# Shaping a minibinder for a Flavobacterium inclusion body protein

The target is an inclusion body protein from Flavobacterium, or possibly one domain of it: MAKPVVITLTVQANTLFNLVNPTPVQIGACCSISDDNGGSGSPIENFTSTVFIDKNVKWKGETPDRGFSIAIDSIAYESNGTDVNFFDVSIIPGSGGRSGNANANVKKDDSLKGKLNEYILNFKVYDSGNNFKSFPIDPKLAINP

The starting binder has 63 residues: DLEAEIKELEAQLEYYAKKMYYFRKAMREDGSKKQATIQEYYQHYKEQYQRIERKLEKALKKQ

The predicted pose of the binder on its target:
């Protein structure tokens, strides 16, 4: 049954914030993704959530590290030649603030079935002093059959 | 080890080049609704690319 999907980014914020110029592998090692529709994949750039045509997708961030917060800054479509954009815009903005979320509805377009949407999840890690650092990870979406 | 360093820098260069490409493409295709934000991401990844490029040049001179 078609439903909205919530994707959660969990960040080891203290560790990541204190890395100096981390590599993409180091960034990914501080992150995990889950969702409420059985998404899976490893390493993180292979993590794939299945989402539904014409339904909402929400991204939120969290961290176990007190004093830190995770903001979803934007979701950006990342074309690789064979994937497609599931949304009406190339960039979905986050809501702002220290703990902002992003959301958008998947297009009402049955041709999306069988396709992937590769995307960049841009997020910020805020410390207790409201300083922040920005990071990307590159997961995927697919259409739930 | 210098060879491992060069391989890592090359991988990072490719990673950031790909990000620059996709944000440049977004600037051309998505209209101007989020144009300032897209330009900021492009510039950010361009700066990262240039930083890694300098490190790679230095590492290659040590070979």

The binder is two helices joined by a loop. Its site on the target spans strands carrying Asp73, Ile91, Ile120, Asn122 and Pro136, loops carrying Glu78, Ser90 and Asp138, and a helical patch at Pro24.

All the structures and binding effects here are computed, and none is measured. Each candidate makes one or more swaps in the running best, initially the starting binder, and is compared with it.

## Along the first helix

What does p.Phe23Trp do? The starting binder has no reliably modelled position on the target, so the contacts of its Phe23 are unknown.

Prediction: Computed binding goes down. The placement stays uncertain, leaving no contacts to explain why the larger ring fares worse.

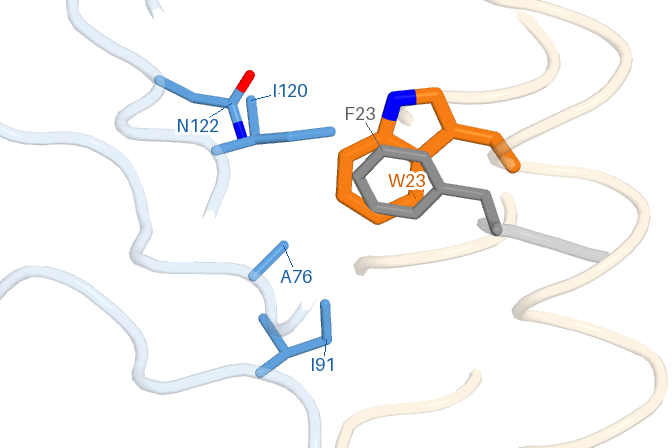
The p.Phe23Trp swap near target Ala76, Ile91, Ile120 and Asn122, with the old side chain gray, the new one orange and target residues blue. Throughout, dashed lines are the polar contacts of just the one model drawn; the text counts only contacts that most of the models share.

How about p.Glu8Phe with p.Lys19Tyr? Both replace charged residues, whose contacts are likewise unknown, with aromatic rings.

Prediction: The pair is expected to diminish binding. No dependable pose emerges, and the two effects cannot be separated.

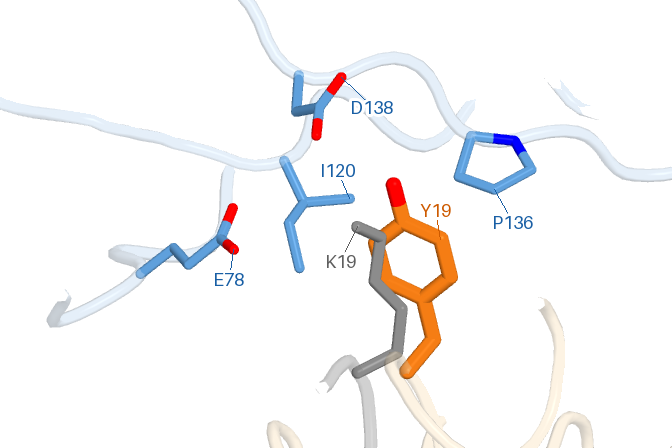
The p.Lys19Tyr swap near target Glu78, Ile120, Pro136 and Asp138.

## Around the target's Ile91 and Pro24

What happens with p.Ile38Ala and p.Gln43Asn? These shorten two side chains on the second helix, neither with established contacts.

Prediction: Computed binding goes up sharply, and this becomes the running best. The binder now has a defined pose, in which Ala38 grazes the target's Ile91 and Asn43 makes no lasting contact. Removing bulk at 38 may let the binder settle, although neither swap is tried alone.

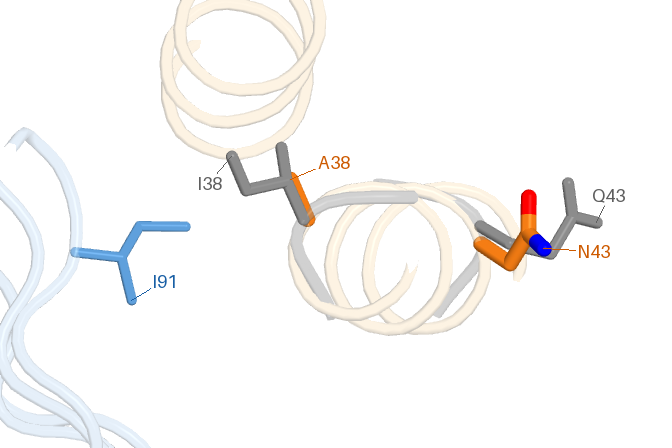
The p.Ile38Ala and p.Gln43Asn swaps, with target Ile91.

Where do p.Tyr15Trp, p.Asp30Gly and p.Lys34Leu lead? The binder's Tyr15 rests on target Pro24, Pro136 and Asp138, hydrogen bonding to the last. Asp30 brushes target Ser90 and Ile91, while Lys34 brushes Val89 and Ile91.

Prediction: Modelled binding goes down. Trp15 keeps the tyrosine's contacts, Gly30 loses touch, and Leu34 only skims Ile91. New contacts appear from binder Lys18, Tyr22 and Tyr41, so the interface gives no clear explanation. Glycine's tendency to loosen helices could contribute.

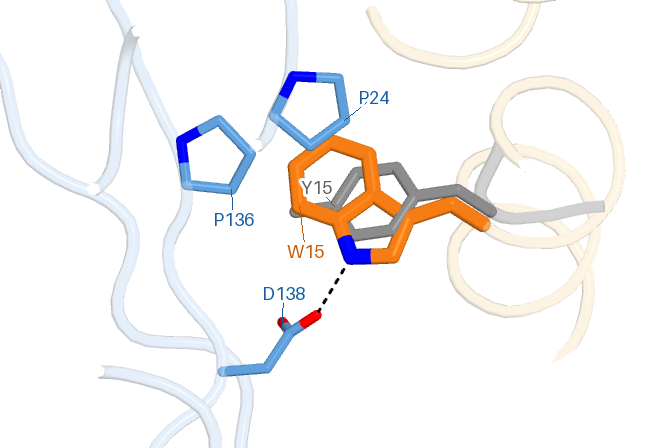
The p.Tyr15Trp swap beside target Pro24, Pro136 and Asp138.

What comes of p.Ala26Val with p.Ala38Ser? Both binder alanines face the target's Ile91, with Ala26 nestled against it and Ala38 just in reach.

Prediction: Together they are predicted to diminish binding greatly. Val26 leaves Ile91 and only grazes target Ser90, while Ser38 keeps its faint contact. Binder Tyr22 gains packing and a backbone hydrogen bond at target Tyr77. Branched valine may fit poorly, or serine may be too polar beside Ile91.

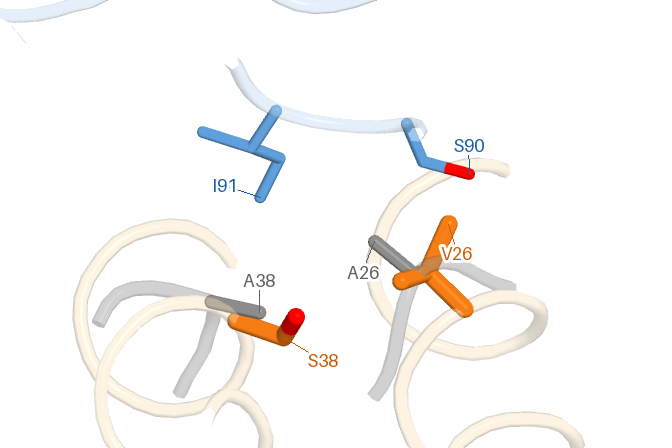
The p.Ala26Val and p.Ala38Ser swaps near target Ser90 and Ile91.

## Across the target's strands and Glu78 loop

How do p.Phe23Tyr and p.Tyr41His fare? The binder's Phe23 lies on target Ala76, Ile91 and Ile120. Its Tyr41 hydrogen bonds to target Asp73 and Ser74 and presses on Ser74 and Asn122.

Prediction: Computed binding drops steeply. The binder no longer has a reliable placement. A hydroxyl at 23 may be unwelcome on that nonpolar patch, and histidine may be too short to reach Tyr41's partners.

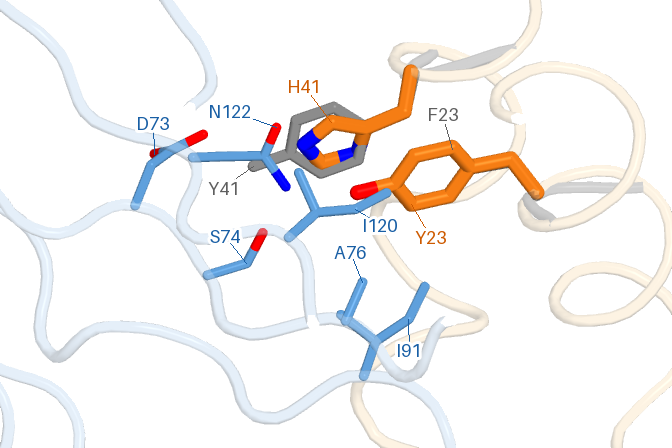
The p.Tyr41His and p.Phe23Tyr swaps laid onto the earlier pose, near target Asp73, Ser74, Ala76, Ile91, Ile120 and Asn122.

What is the effect of p.Tyr22Ala? The binder's Tyr22 leans against the target's Glu78 and Ser79.

Prediction: This single swap is predicted to boost binding greatly, giving a new running best. Ala22 still touches Glu78. Binder Lys18 now packs on Glu78 and forms a salt bridge with target Glu118, while Lys34 hydrogen bonds to the backbone of target Ile91. The ring probably obstructed a better fit: a residue can touch the target and still be in the way.

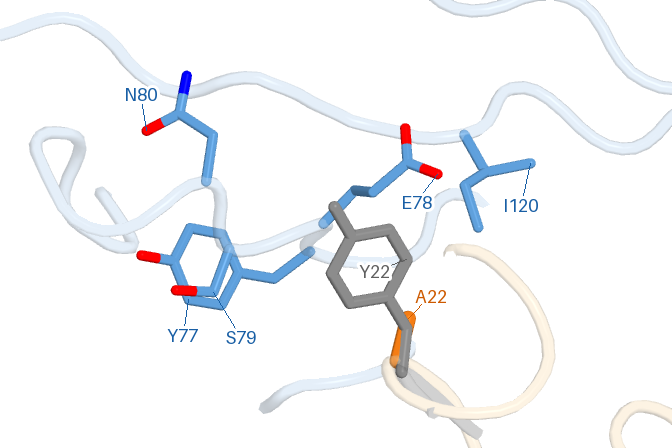
The p.Tyr22Ala swap near target Tyr77, Glu78, Ser79, Asn80 and Ile120.

## The Pro24 patch and the second helix

What does p.Gln12Glu change? The binder's Gln12 sits against target Thr23 and Pro24, and glutamate has nearly the same shape.

Prediction: Computed binding goes down a long way. The pose becomes uncertain too. Charge is the likely cause, since neither target residue offers a positive partner for a partly buried carboxylate.

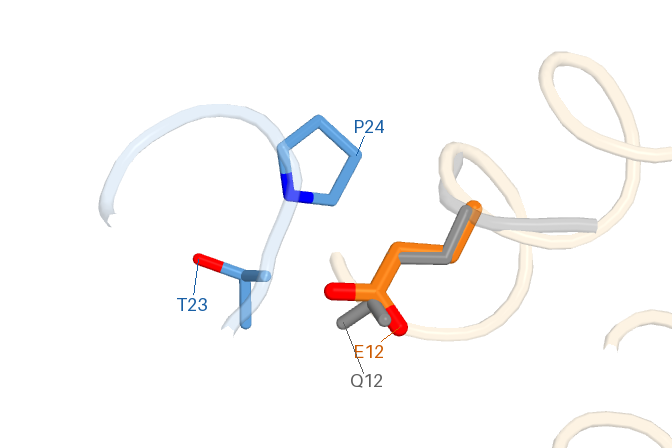
The p.Gln12Glu swap laid onto the earlier pose, beside target Thr23 and Pro24.

And p.Thr37Ile? The binder's Thr37 has no consistent contact with the target.

Prediction: Modelled binding is essentially unchanged, and the swap is not kept. Ile37 reaches the target's Ile91, but this extra nonpolar contact apparently adds little.

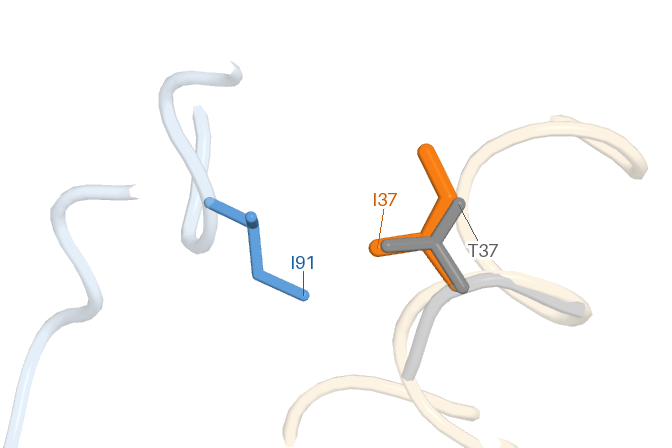
The p.Thr37Ile swap beside target Ile91.

How does p.Gln12Ile compare? It replaces the amide resting on target Thr23 and Pro24 with a branched hydrocarbon.

Prediction: Computed binding holds about level, so Gln12 stays. Ile12 covers the same two residues. Taken with the glutamate result, this suggests that the spot accepts polar or nonpolar side chains but dislikes negative charge.

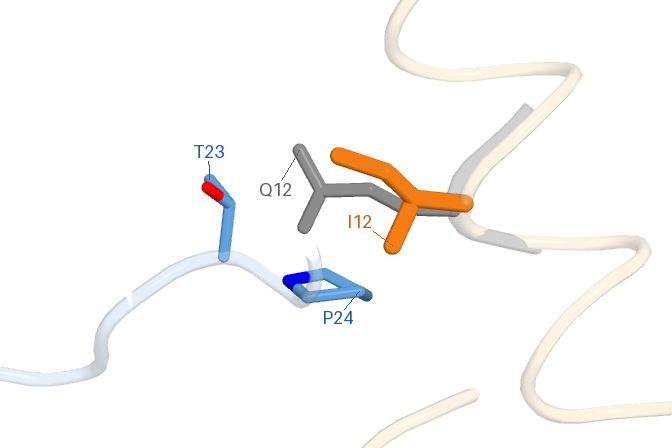
The p.Gln12Ile swap against target Thr23 and Pro24.

What about p.Ala38Phe? The binder's Ala38 makes only glancing contact with the target's Ile91.

Prediction: The swap is predicted to diminish binding severely. Phe38 does pack against Ile91, but binder Tyr15 loses its packing on target Asp138. The ring may act as a wedge that shifts the whole binder, consistent with the earlier gain when Ile38 was trimmed.

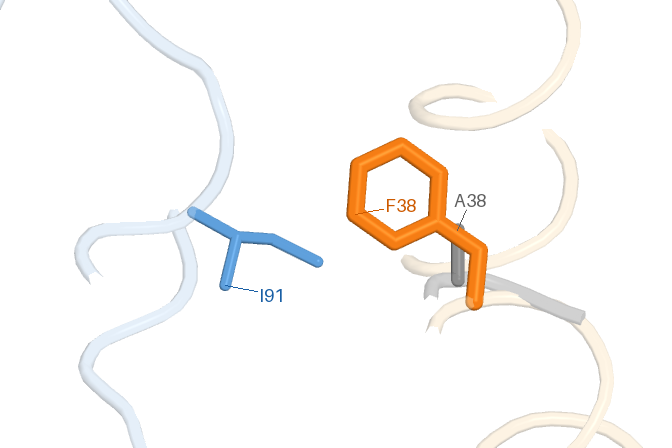
The p.Ala38Phe swap beside target Ile91.

## Polar contacts and the central packing

What follows from p.Lys19Ser, p.Asp30Thr and p.Arg51Tyr? The binder's Lys19 forms salt bridges with target Glu78 and Asp138 and lies across Ile120 and Pro136. Asp30 packs on target Ser90 and hydrogen bonds to its side chain and backbone. Arg51 rests on target Asn21.

Prediction: Computed binding falls heavily. No trustworthy pose remains. Serine has neither the reach nor the charge to bridge two acids, which is a plausible cause, though the other swaps may share the blame.

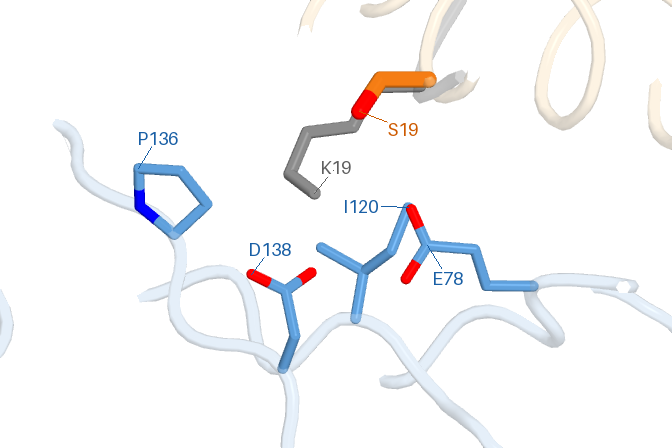
The p.Lys19Ser swap laid onto the earlier pose, among target Glu78, Ile120, Pro136 and Asp138.

How does the binder take p.Ala26Asp, p.Tyr41Asn and p.Arg51Gln? Its Ala26 sits on target Ile91, and Arg51 on Asn21. Tyr41 hydrogen bonds to target Asp73 and Ser74 and packs on Ser74 and Asn122.

Prediction: A large loss of binding is predicted. The model cannot place this binder with confidence. Aspartate would press a charge against nonpolar Ile91, and asparagine lacks tyrosine's length and broad face, so either could be responsible.

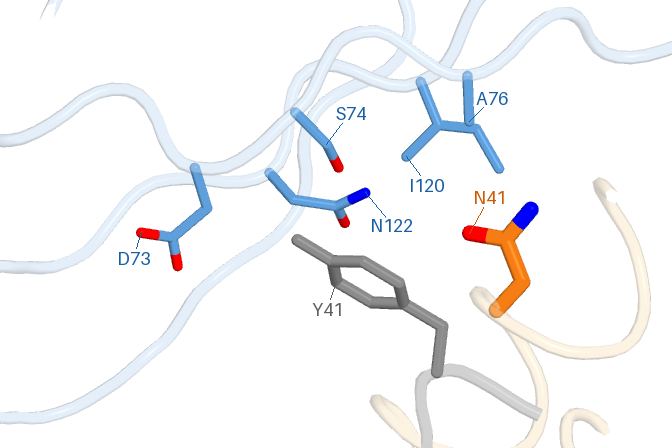
The p.Tyr41Asn swap near target Asp73, Ser74, Ala76, Ile120 and Asn122.

What do p.Lys18Arg, p.Phe23Ile and p.Tyr45Phe do together? The binder's Lys18 touches target Glu78 and pairs with Glu118. Phe23 covers target Ala76, Ile91 and Ile120, while Tyr45 hydrogen bonds to target Asn122 and lies on Pro136.

Prediction: Computed binding goes up, and all three swaps join the running best. Arg18 has no stable contact, Ile23 touches only Ile120, and Phe45 keeps Pro136 without the hydrogen bond.

Binder Tyr16, Ala26 and Asp30 gain packing on target Pro24, Ser90 and Val89, respectively. Meanwhile, binder Tyr15 stops packing on Asp138, Lys19 leaves Pro136, and Lys34 loses its bond to Ile91. A smaller residue at 23 may let the helix reseat, but no swap can be credited individually.

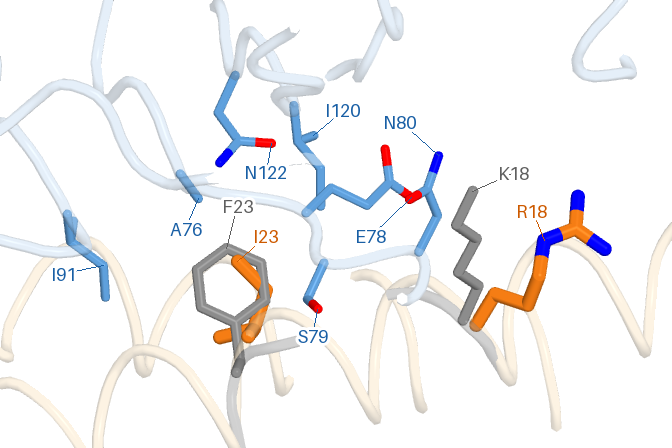
The p.Phe23Ile and p.Lys18Arg swaps near target Ala76, Glu78, Ser79, Asn80, Ile91, Ile120 and Asn122.

## Beside the target's Ser90, Asp73 and Glu78

What is the result of p.Ala22Leu, p.Glu29Leu and p.Asp30Ile? The binder's Ala22 touches target Glu78, and Glu29 hydrogen bonds to target Ser90. Asp30 packs on target Val89 and Ser90 and bonds to the backbone of Ser90 and Ile91.

Prediction: Modelled binding goes down drastically. The pose loses definition. Hydrocarbon side chains at 29 and 30 cannot make those hydrogen bonds, and leucine may bring crowding back to 22.

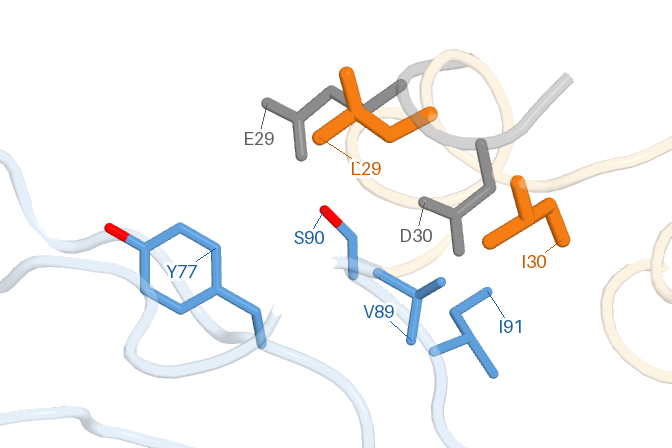
The p.Asp30Ile and p.Glu29Leu swaps laid onto the earlier pose, near target Tyr77, Val89, Ser90 and Ile91.

What happens with p.Thr37His? In the running best, Thr37 lightly brushes the target's Asp73 and Ser74.

Prediction: Computed binding stays much the same, and Thr37 is retained. His37 packs on Asp73, and binder Arg18 gains a salt bridge with target Glu78. As with isoleucine here, added contact brings no clear benefit, suggesting a tolerant position.

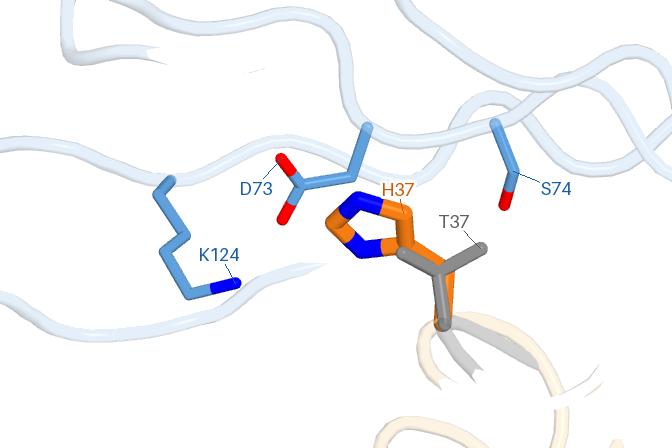
The p.Thr37His swap near target Asp73, Ser74 and Lys124.

How do p.Tyr16Val, p.Ala22Ser and p.Lys34Trp play out? The binder's Tyr16 lies on target Pro24, Ala22 meets target Glu78, and Lys34 has no regular partner.

Prediction: The trio is expected to diminish binding substantially. With no reliable pose, the cause is unclear. Valine gives up the ring against Pro24, and both valine and serine favor helices less than alanine does.

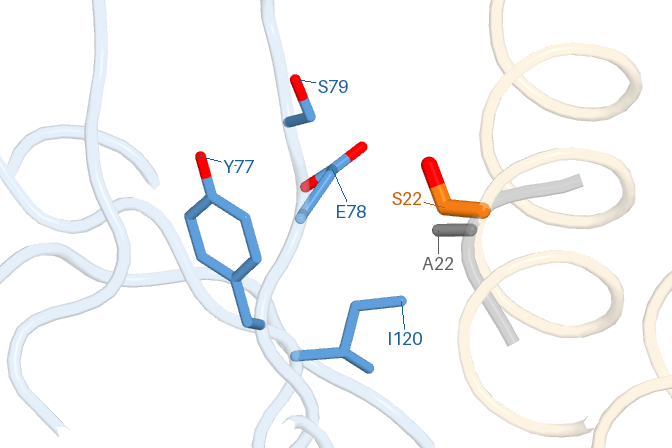
The p.Ala22Ser swap near target Tyr77, Glu78, Ser79 and Ile120.

## What this target wants

The best design overall carries p.Lys18Arg, p.Tyr22Ala, p.Phe23Ile, p.Ile38Ala, p.Gln43Asn and p.Tyr45Phe. Its computed binding is far above the start's, and its interface is modelled with confidence.

Its sequence is: DLEAEIKELEAQLEYYARKMYAIRKAMREDGSKKQATAQEYYNHFKEQYQRIERKLEKALKKQ

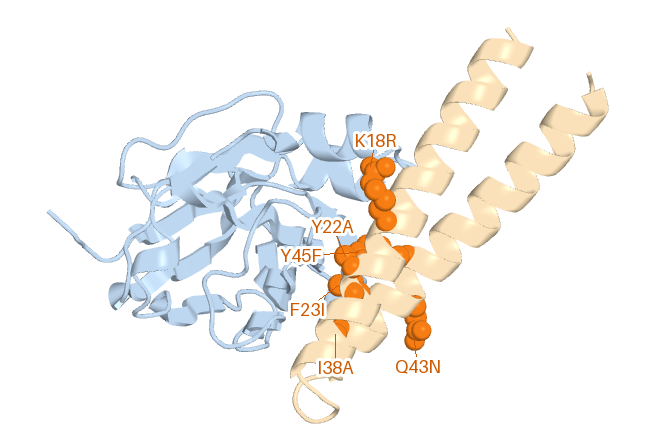
The final complex, with the target pale blue, the binder pale orange and side chains that differ from the start as orange spheres.

The predictions favor a compact nonpolar center: binder Ile23 on target Ile120, Ala26 and Met27 on Ile91, and alanines at 22 and 38. Around it, they favor binder rings on the target's prolines, with Tyr15 and Tyr16 on Pro24, and Tyr15 and Phe45 on Pro136.

The favored polar contacts are binder Lys19 bridging target Glu78 and Asp138, Tyr15 bonding to Asp138, and Glu29 and Asp30 bonding to the Ser90 loop. On the second helix, Tyr41 reaches target Asp73 and the Phe123 backbone, Glu40 pairs with Lys124 despite nearby Asp73, His44 meets Ser134, and Arg51 meets Asn21. Most of these positions were changed only in groups or not at all, so their individual worth is uncertain.

Single swaps give the firmest guidance. The predictions favor avoiding large rings at binder positions 22 and 38, tryptophan at 23 and negative charge at 12, where glutamine and isoleucine serve about equally. Position 37 accepts varied side chains. On this surface, making room is predicted to help more than adding contacts.